Interface mutations in a minibinder against a DUF892 family protein

The starting design was a 75-residue helical minibinder modelled against a DUF892 family protein from the Bacteroidota/Chlorobiota group. All structures and binding effects described here are computed predictions, not experimental findings.

Target sequence: MANPFRPLKKLVFQKGGIGRSLSREETVERLNPISKALIELTLYYDDAVQRIGAPEIAAELERHLKRARVDVGKINETIFSAGGVAYSGTDLDPEAFRAGEDEDEMLFRLLDLEQAFLEKVSAEFDLEPREHQIRTQAVLANVRANSEARLAYLREITRKRRRPASV

Starting design: MDIFEEILEAFDDFFEEQRRQQGGRLNKNEIMRRFQEELEEIYANSGRDPEEIAEAIARFQRFFFSQWGYWLLRR

A model of the two together, with the target as the first chain:
């Protein structure tokens, strides 16, 4: 099989790089908001993991949280490799990221936050005619898949629960 | 299996332990030195390609220092 990551360089020539990968600067600009959103999401998960009373749920959320933290690292390393400065969250107060007051509120808030994050990362696959570099696409595909897994879990455990009234 | 991803996972647990031991006062150079020793032990006799291990460790070291603020961001 030909190398699937070997770009079809002749096709790329047609428009001076049609299907051309984003520049390093464009990559940094697009990835930093995703990194920030995922960092914030991990702070909400961390709050929920610490306060959920059902131990089987807390343990599963913690497994997902650890995977999400690895994803932050991969996104931020990609920004670093592109020559950028990755968002670090030093302006954030972890105490401000309270997931909810009770278990149902926490789970439905995580569900809504995860759905929003999945939409955000998914948009990075619809940049026609441009696209992320292949390495970046691979990172984002894994981030998207892990978000989908978290969302699927949250949907399963909230299926028979009543959504709290919002303010 | 992506060695850099394995290193990130290992670091997450390692860093939490360092935070507990030092009460929140952390020296980034000492943390990296200790972690590199941990990685050398983890990958000793792992059967993984030594050049890939060395490259992944070097890549992590450069990245780690750029991300010091993020590592401190936890409850």
């Amino acid at each position: 099989m030909a190398n699937p990551f070997r770009p079809l360089k002749k096709l790329v020539f047609q428009k001076g790089g049609i299907g051309r990968s984003l520049s390093r600067e464009e990559t940094v600009e697009r990835l930093n908001p995703i990194s920030k959103a995922l960092i914030e999401l991990t702070l909400y998960y961390d709050d929920a993991v610490q306060r959920i009373g059902a131990p089987e749920i807390a343990a599963e959320l913690e497994r997902h949280l650890k995977r999400a933290r690895v994803d932050v690292g991969k996104i931020n390393e990609t920004i670093f490799s592109a020559g950028g400065v990755a968002y670090s969250g030093t302006d954030l107060d972890p105490e401000a990221f309270r997931a909810g007051e009770d278990e149902d509120e926490m789970l439905f808030r995580l569900l809504d936050l995860e759905q929003a994050f999945l939409e955000k990362v998914s948009a990075e696959f619809d940049l026609e005619p441009r696209e992320h570099q292949i390495r970046t696409q691979a990172v984002l595909a894994n981030v998207r898949a892990n978000s989908e897994a978290r969302l699927a879990y949250l949907r399963e455990i909230t299926r028979k629960r009543r959504r709290p009234a919002s303010v | 299996m992506d060695i850099f991803e394995e290193i990130l996972e290992a670091f997450d647990d390692f860093f939490e332990e360092q935070r507990r031991q030092q009460g929140g006062r952390l020296n980034k150079n000492e943390i990296m030195r200790r972690f590199q020793e941990e990685l050398e032990e983890i990958y000793a006799n792992s059967g993984r390609d030594p050049e890939e291990i060395a490259e992944a460790i070097a890549r992590f070291q450069r990245f780690f220092f750029s991300q010091w603020g993020y590592w401190l961001l936890r409850r």

Binder helix 1 lay along a target helix, with F4 against target E77, L8 on target V70 and G73, and E5 and D13 paired with target K74 and K66. Helix 3 placed F63 on target G73, N76 and E77, Y70 on target I39 and V72, and L73 on target L43, L92 and P94. In the tail, R74 sat near target R69, and R75 reached target D46 and D47.

1. R19K reduced predicted binding, so the starting design remained the current lead. Neither side chain at this helix 1 position touched the target consistently, and the contacts do not explain the decline.

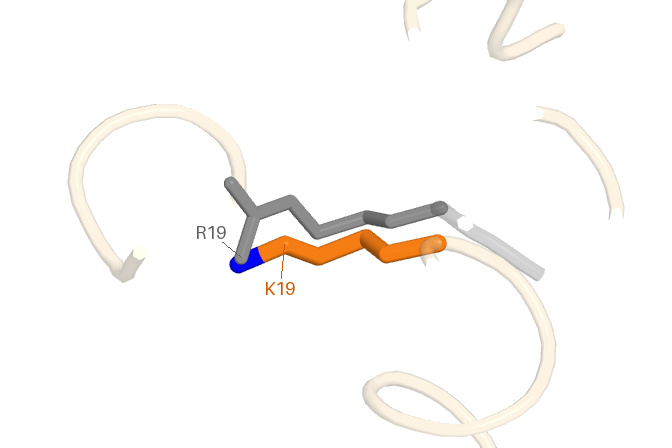
R19K in the close-up colours of gray for the old side chain, orange for the new and blue for target residues, none of which is near enough to appear here. Each close-up shows one of several predicted models, with close polar atoms joined by dashes; only those that persist from model to model count as bonds in the text.

2. E9L/D12E outperformed the starting design in silico and became the current lead. On helix 1, L9 kept the contact with target V70, replacing a carboxylate with a hydrocarbon better suited to valine. D12 had only grazed target K66 and R69, whereas the longer E12 rested against both. Either mutation could have supplied the gain.

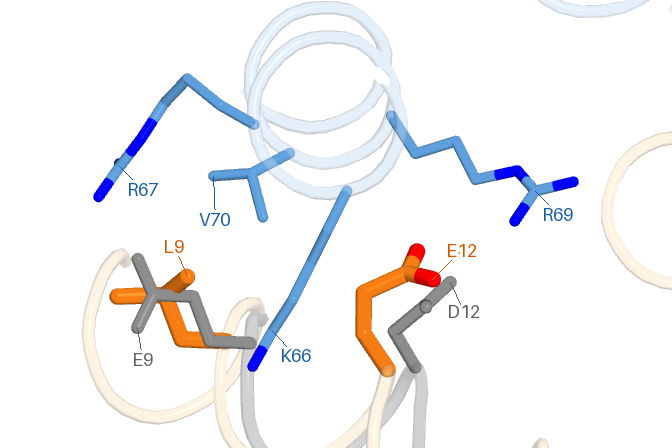
E9L and D12E with target K66, R67, R69 and V70.

3. E40R/F63Y/S66A/R74Q was predicted to bind more tightly, and all four mutations were carried forward. Q74 hydrogen-bonded to target R69, where R74 had put two positive charges together. On helix 3, A66 settled against target F80, and Y63 kept target G73 and N76 but left E77. Position 40, on helix 2, stayed clear of the target. Binder E12 and E16 also gained salt bridges to target R69 and K66, respectively. Relief of repulsion and added nonpolar contact are plausible causes, but neither was isolated.

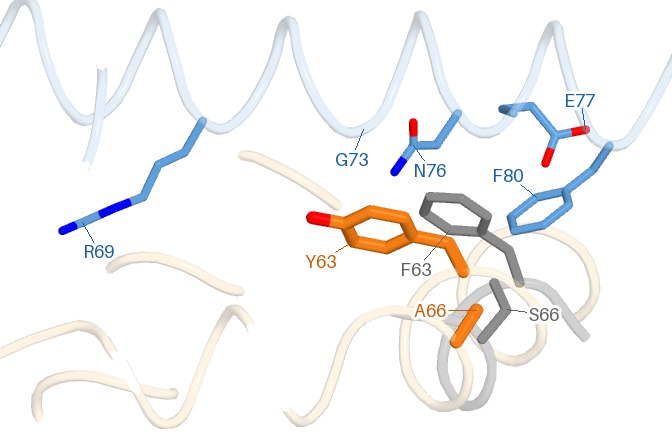
F63Y and S66A with target R69, G73, N76, E77 and F80.

4. E5D/Q74R was a poorer predicted binder than the current lead. E5 had bridged target R67 and K74, but the shorter D5 reached only K74. Arginine at binder position 74 traded the hydrogen bond to target R69 for a like-charge approach. Both changes could have weakened the electrostatic fit.

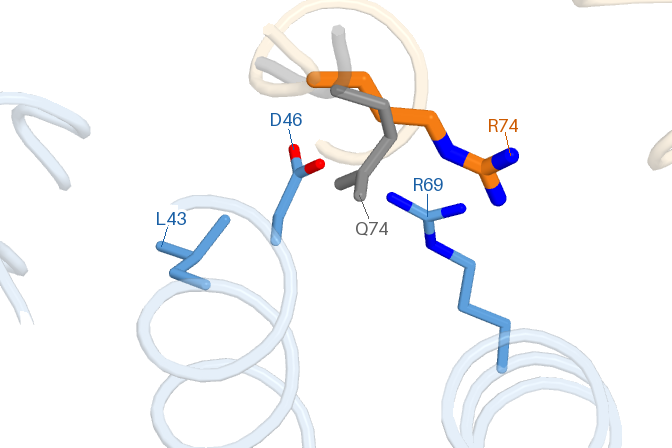
Q74R with target L43, D46 and R69.

5. E16R/Q67E/Y70G/R75M was predicted to destabilize the complex substantially, and the pose shifted. R16 gave up the salt bridge to target K66 and approached the positive target R69. E67 lost the hydrogen bonds to target N76 and the Y87 backbone, while M75 left target D46 and Q50. Glycine removed the ring that had lain on target I39 and hydrogen-bonded to T42. Binder W71 moved onto target I39, apparently without compensating for these combined losses.

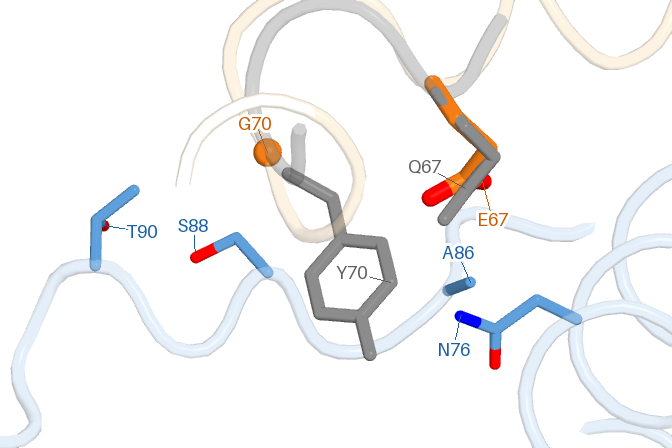
Q67E and Y70G with target N76, A86, S88 and T90, the earlier binder overlaid on the new pose.

6. Q74K/R75N underperformed the current lead by a wide margin in silico. K74 put a positive charge beside target R69 in place of a hydrogen bond. N75 kept contact with target D46 and Q50 and added a hydrogen bond to D46, but removed a positive side chain from an acidic neighbourhood. The charge was probably less well placed at both tail positions.

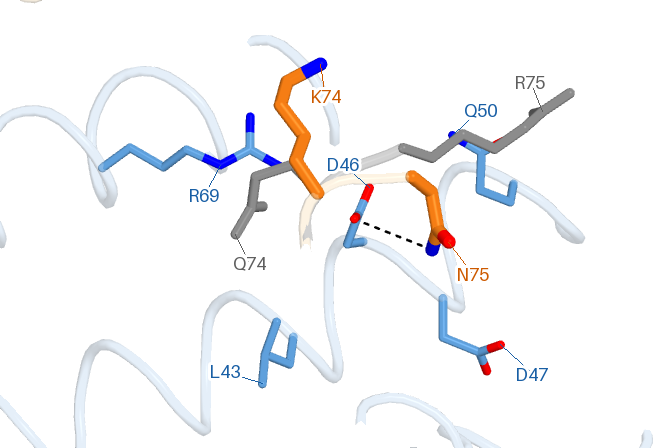
Q74K and R75N with target L43, D46, D47, Q50 and R69.

7. With E12F/Q36L/R40E/Q74R, predicted binding was greatly reduced. F12 still touched target R69 but lost the salt bridge to it and the contact with target K66, while R74 again brought like charge close to R69. Positions 36 and 40 on helix 2 made no lasting target contact. Removing an acid and adding a base around the same arginine was the likeliest cause.

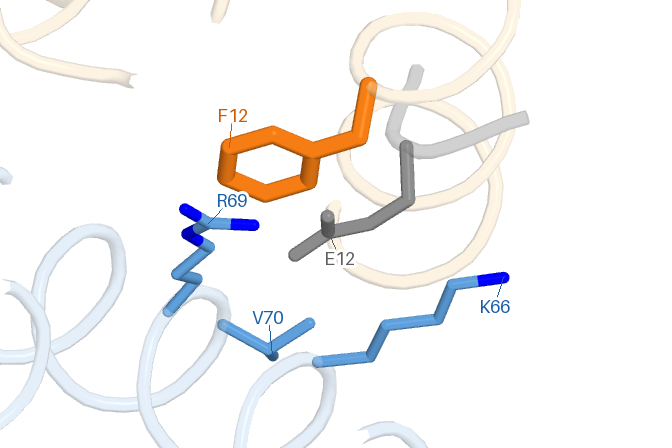
E12F with target K66, R69 and V70.

8. Q67S left predicted binding essentially unchanged and was not adopted. The short serine on helix 3 only brushed target N76, losing glutamine's hydrogen bonds to it and to the target Y87 backbone. Those bonds may have contributed little, or were offset by new interactions, including a backbone hydrogen bond from binder Y70 to target S88 and a salt bridge from binder R75 to target D47.

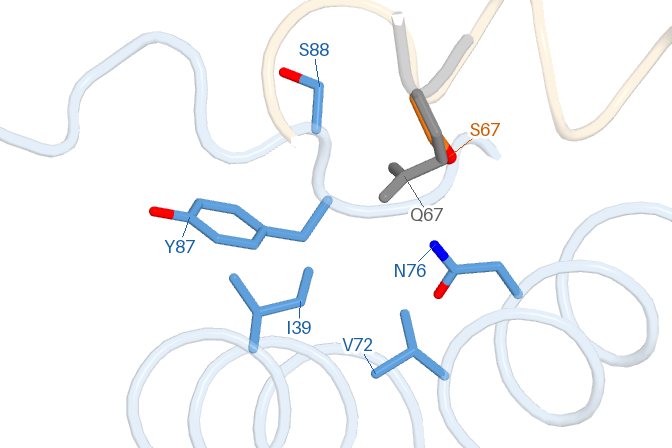
Q67S with target I39, V72, N76, Y87 and S88.

9. F4W/L9M/E12Q/Q74L was predicted to bind more weakly. W4 stayed on target E77, but M9 moved from target R67 and V70 to K66. Q12 replaced the salt bridge to target R69 with neutral hydrogen bonds to R69 and the K66 backbone, and L74 touched R69 without being able to hydrogen-bond. Lost charge pairing and poorer coverage of target V70 may both have mattered.

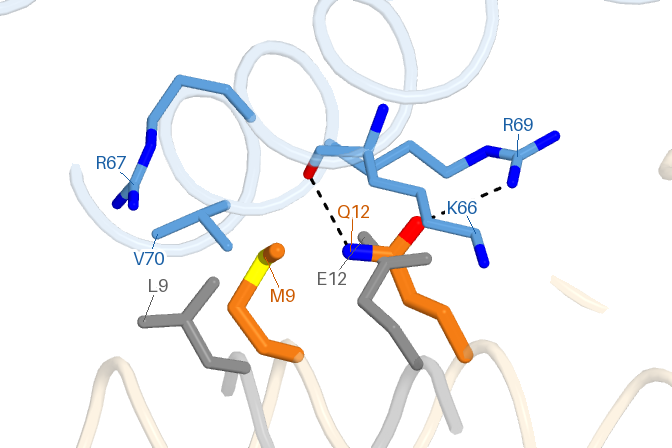
L9M and E12Q with target K66, R67, R69 and V70.

10. L8R/Q67M was a far poorer predicted binder, and no reliable binding arrangement emerged. L8 had covered target V70 and G73, a nonpolar patch flanked by basic residues and ill suited to arginine. Methionine could not have reproduced the hydrogen bonding of Q67. Because serine had been tolerated at position 67, L8R was the stronger suspect, though it was not tested alone.

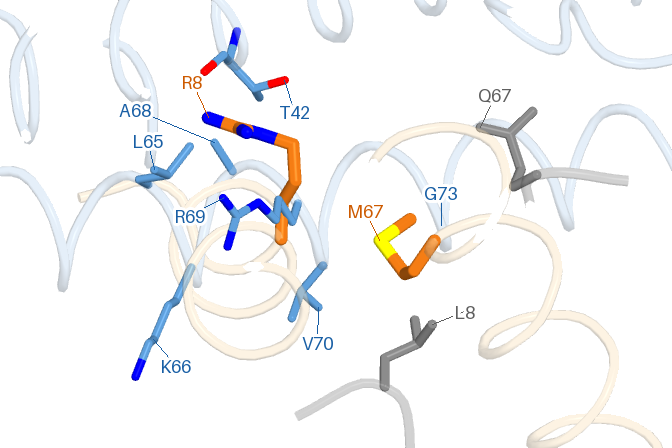
L8R and Q67M overlaid on the earlier design's pose, with target residues including K66, R69, V70 and G73.

11. E5D alone underperformed in silico. As in variant 4, aspartate kept the salt bridge to target K74 and lost the one to target R67, suggesting that glutamate's extra methylene helped it span the pair. This mutation could therefore account for the decline in variant 4, leaving the cost of Q74R uncertain.

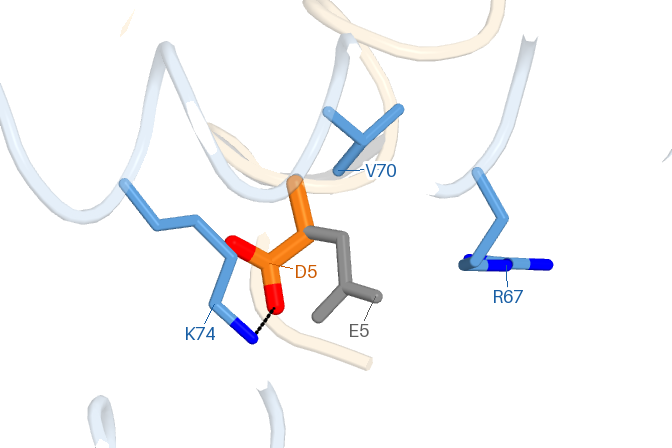
E5D with target R67, V70 and K74.

12. R59H/G69L made no appreciable difference to predicted binding, and the current lead was kept. On helix 3, H59 replaced the salt bridge to target E77 with a hydrogen bond, and L69 lay against target T90, which glycine had hardly reached. Target K74 switched its salt bridge from binder E5 to D2. These changes were either minor or cancelled out.

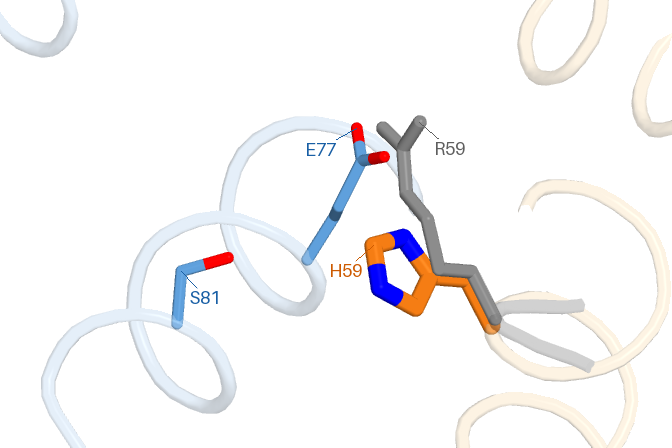
R59H with target E77 and S81.

13. L8E/L9F/Q67H/Y70W sharply reduced predicted binding. F9 preserved the contacts of L9, H67 kept the hydrogen bonds of Q67 while adding target F80, and W70 extended to target R69 and V72. E8 still lay on target V70 and G73, but now put a carboxylate against a nonpolar surface. The cost of shielding that charge from water may have outweighed the added contacts, although crowding by the larger rings was also possible.

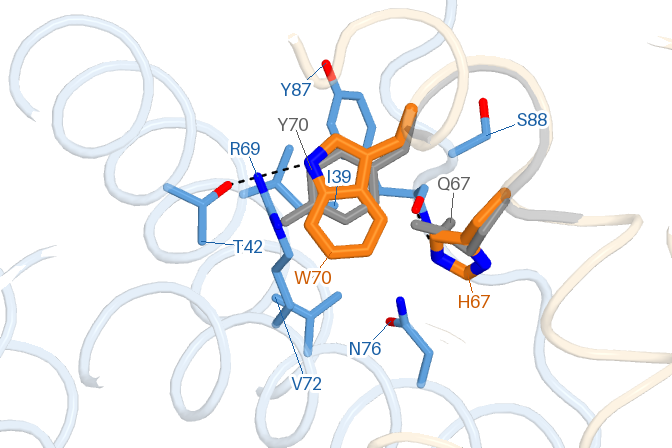
Q67H and Y70W with target I39, T42, R69, V72, N76, Y87 and S88.

14. E5K was predicted to destabilize the complex severely. Lysine lost the salt bridges to target R67 and K74 and touched only target V70. Binder D2 paired with target K74 instead, without rescuing the variant. Together with E5D, this suggested that position 5 needed negative charge first and sufficient reach second.

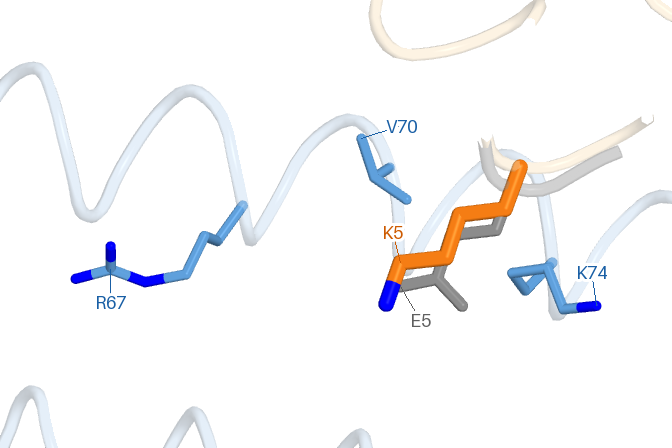
E5K with target R67, V70 and K74.

15. W71M improved predicted binding, and the variant became the current lead. Near the end of helix 3, W71 had leaned on target R69, whereas M71 made no persistent target contact. Binder E5 gained packing against target K74 and binder R75 against target D46, but Q74 lost its hydrogen bond to target R69 and binder R19 came near that same arginine. Removing the bulky ring may have eased the fit, though the contacts offer no clear explanation.

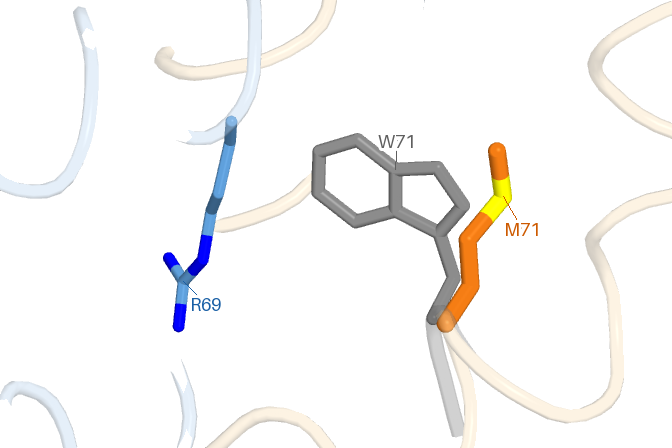
W71M with target R69.

16. R59N performed about as well as the current lead in silico and was not retained. Asparagine lost the salt bridge to target E77 and scarcely reached it, while binder D2, F4 and L8 gained contacts with target K74. As in variant 12, the salt bridge from position 59 appeared dispensable.

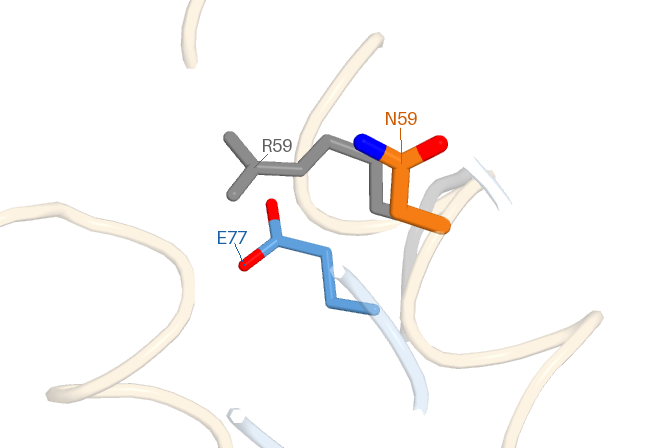
R59N with target E77.

The best design overall was variant 15, carrying E9L/D12E/E40R/F63Y/S66A/W71M/R74Q. It was predicted to bind far more tightly than the starting design, with a confidently modelled interface.

Final design: MDIFEEILLAFEDFFEEQRRQQGGRLNKNEIMRRFQEELREIYANSGRDPEEIAEAIARFQRYFFAQWGYMLLQR

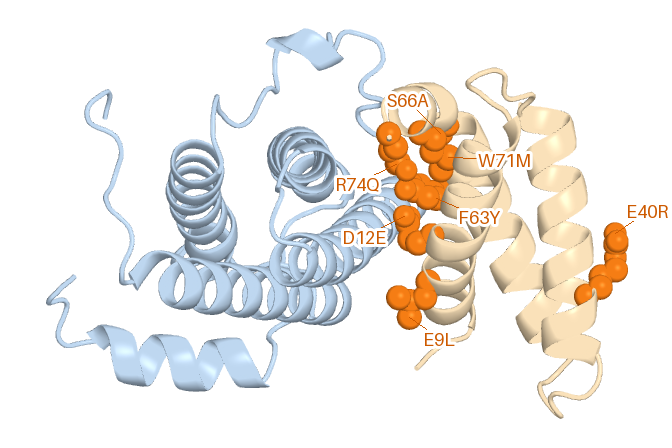
The final complex, with the target in pale blue, the binder in pale orange and side chains that differ from the start as orange spheres.

The predictions favor a binder whose helix 1 meets the target's basic residues with acids and its small nonpolar patch with leucines. The clearest preference was for glutamate at position 5, facing target R67 and K74. E12, D13 and E16 complemented target K66 and R69, while L8 and L9 covered target V70, with L8 also on G73.

On helix 3, the favored design placed Y63 on target G73 and N76, A66 on target F80, Y70 on target I39, T42 and V72, and L73 on target L43, L92 and P94. Its tail had neutral Q74 beside target R69 and positive R75 beside target D46 and D47. Support for these choices came from combined mutations or retained contacts. Position 71 did better with methionine than tryptophan, and positions 59 and 67 tolerated smaller polar residues.

The predictions argue against shortening or reversing the acid at position 5. Less directly, they disfavor charge at position 8, loss of the acid at 12, positive charge at 16 or 74, and removal of the ring at 70 or the arginine at 75.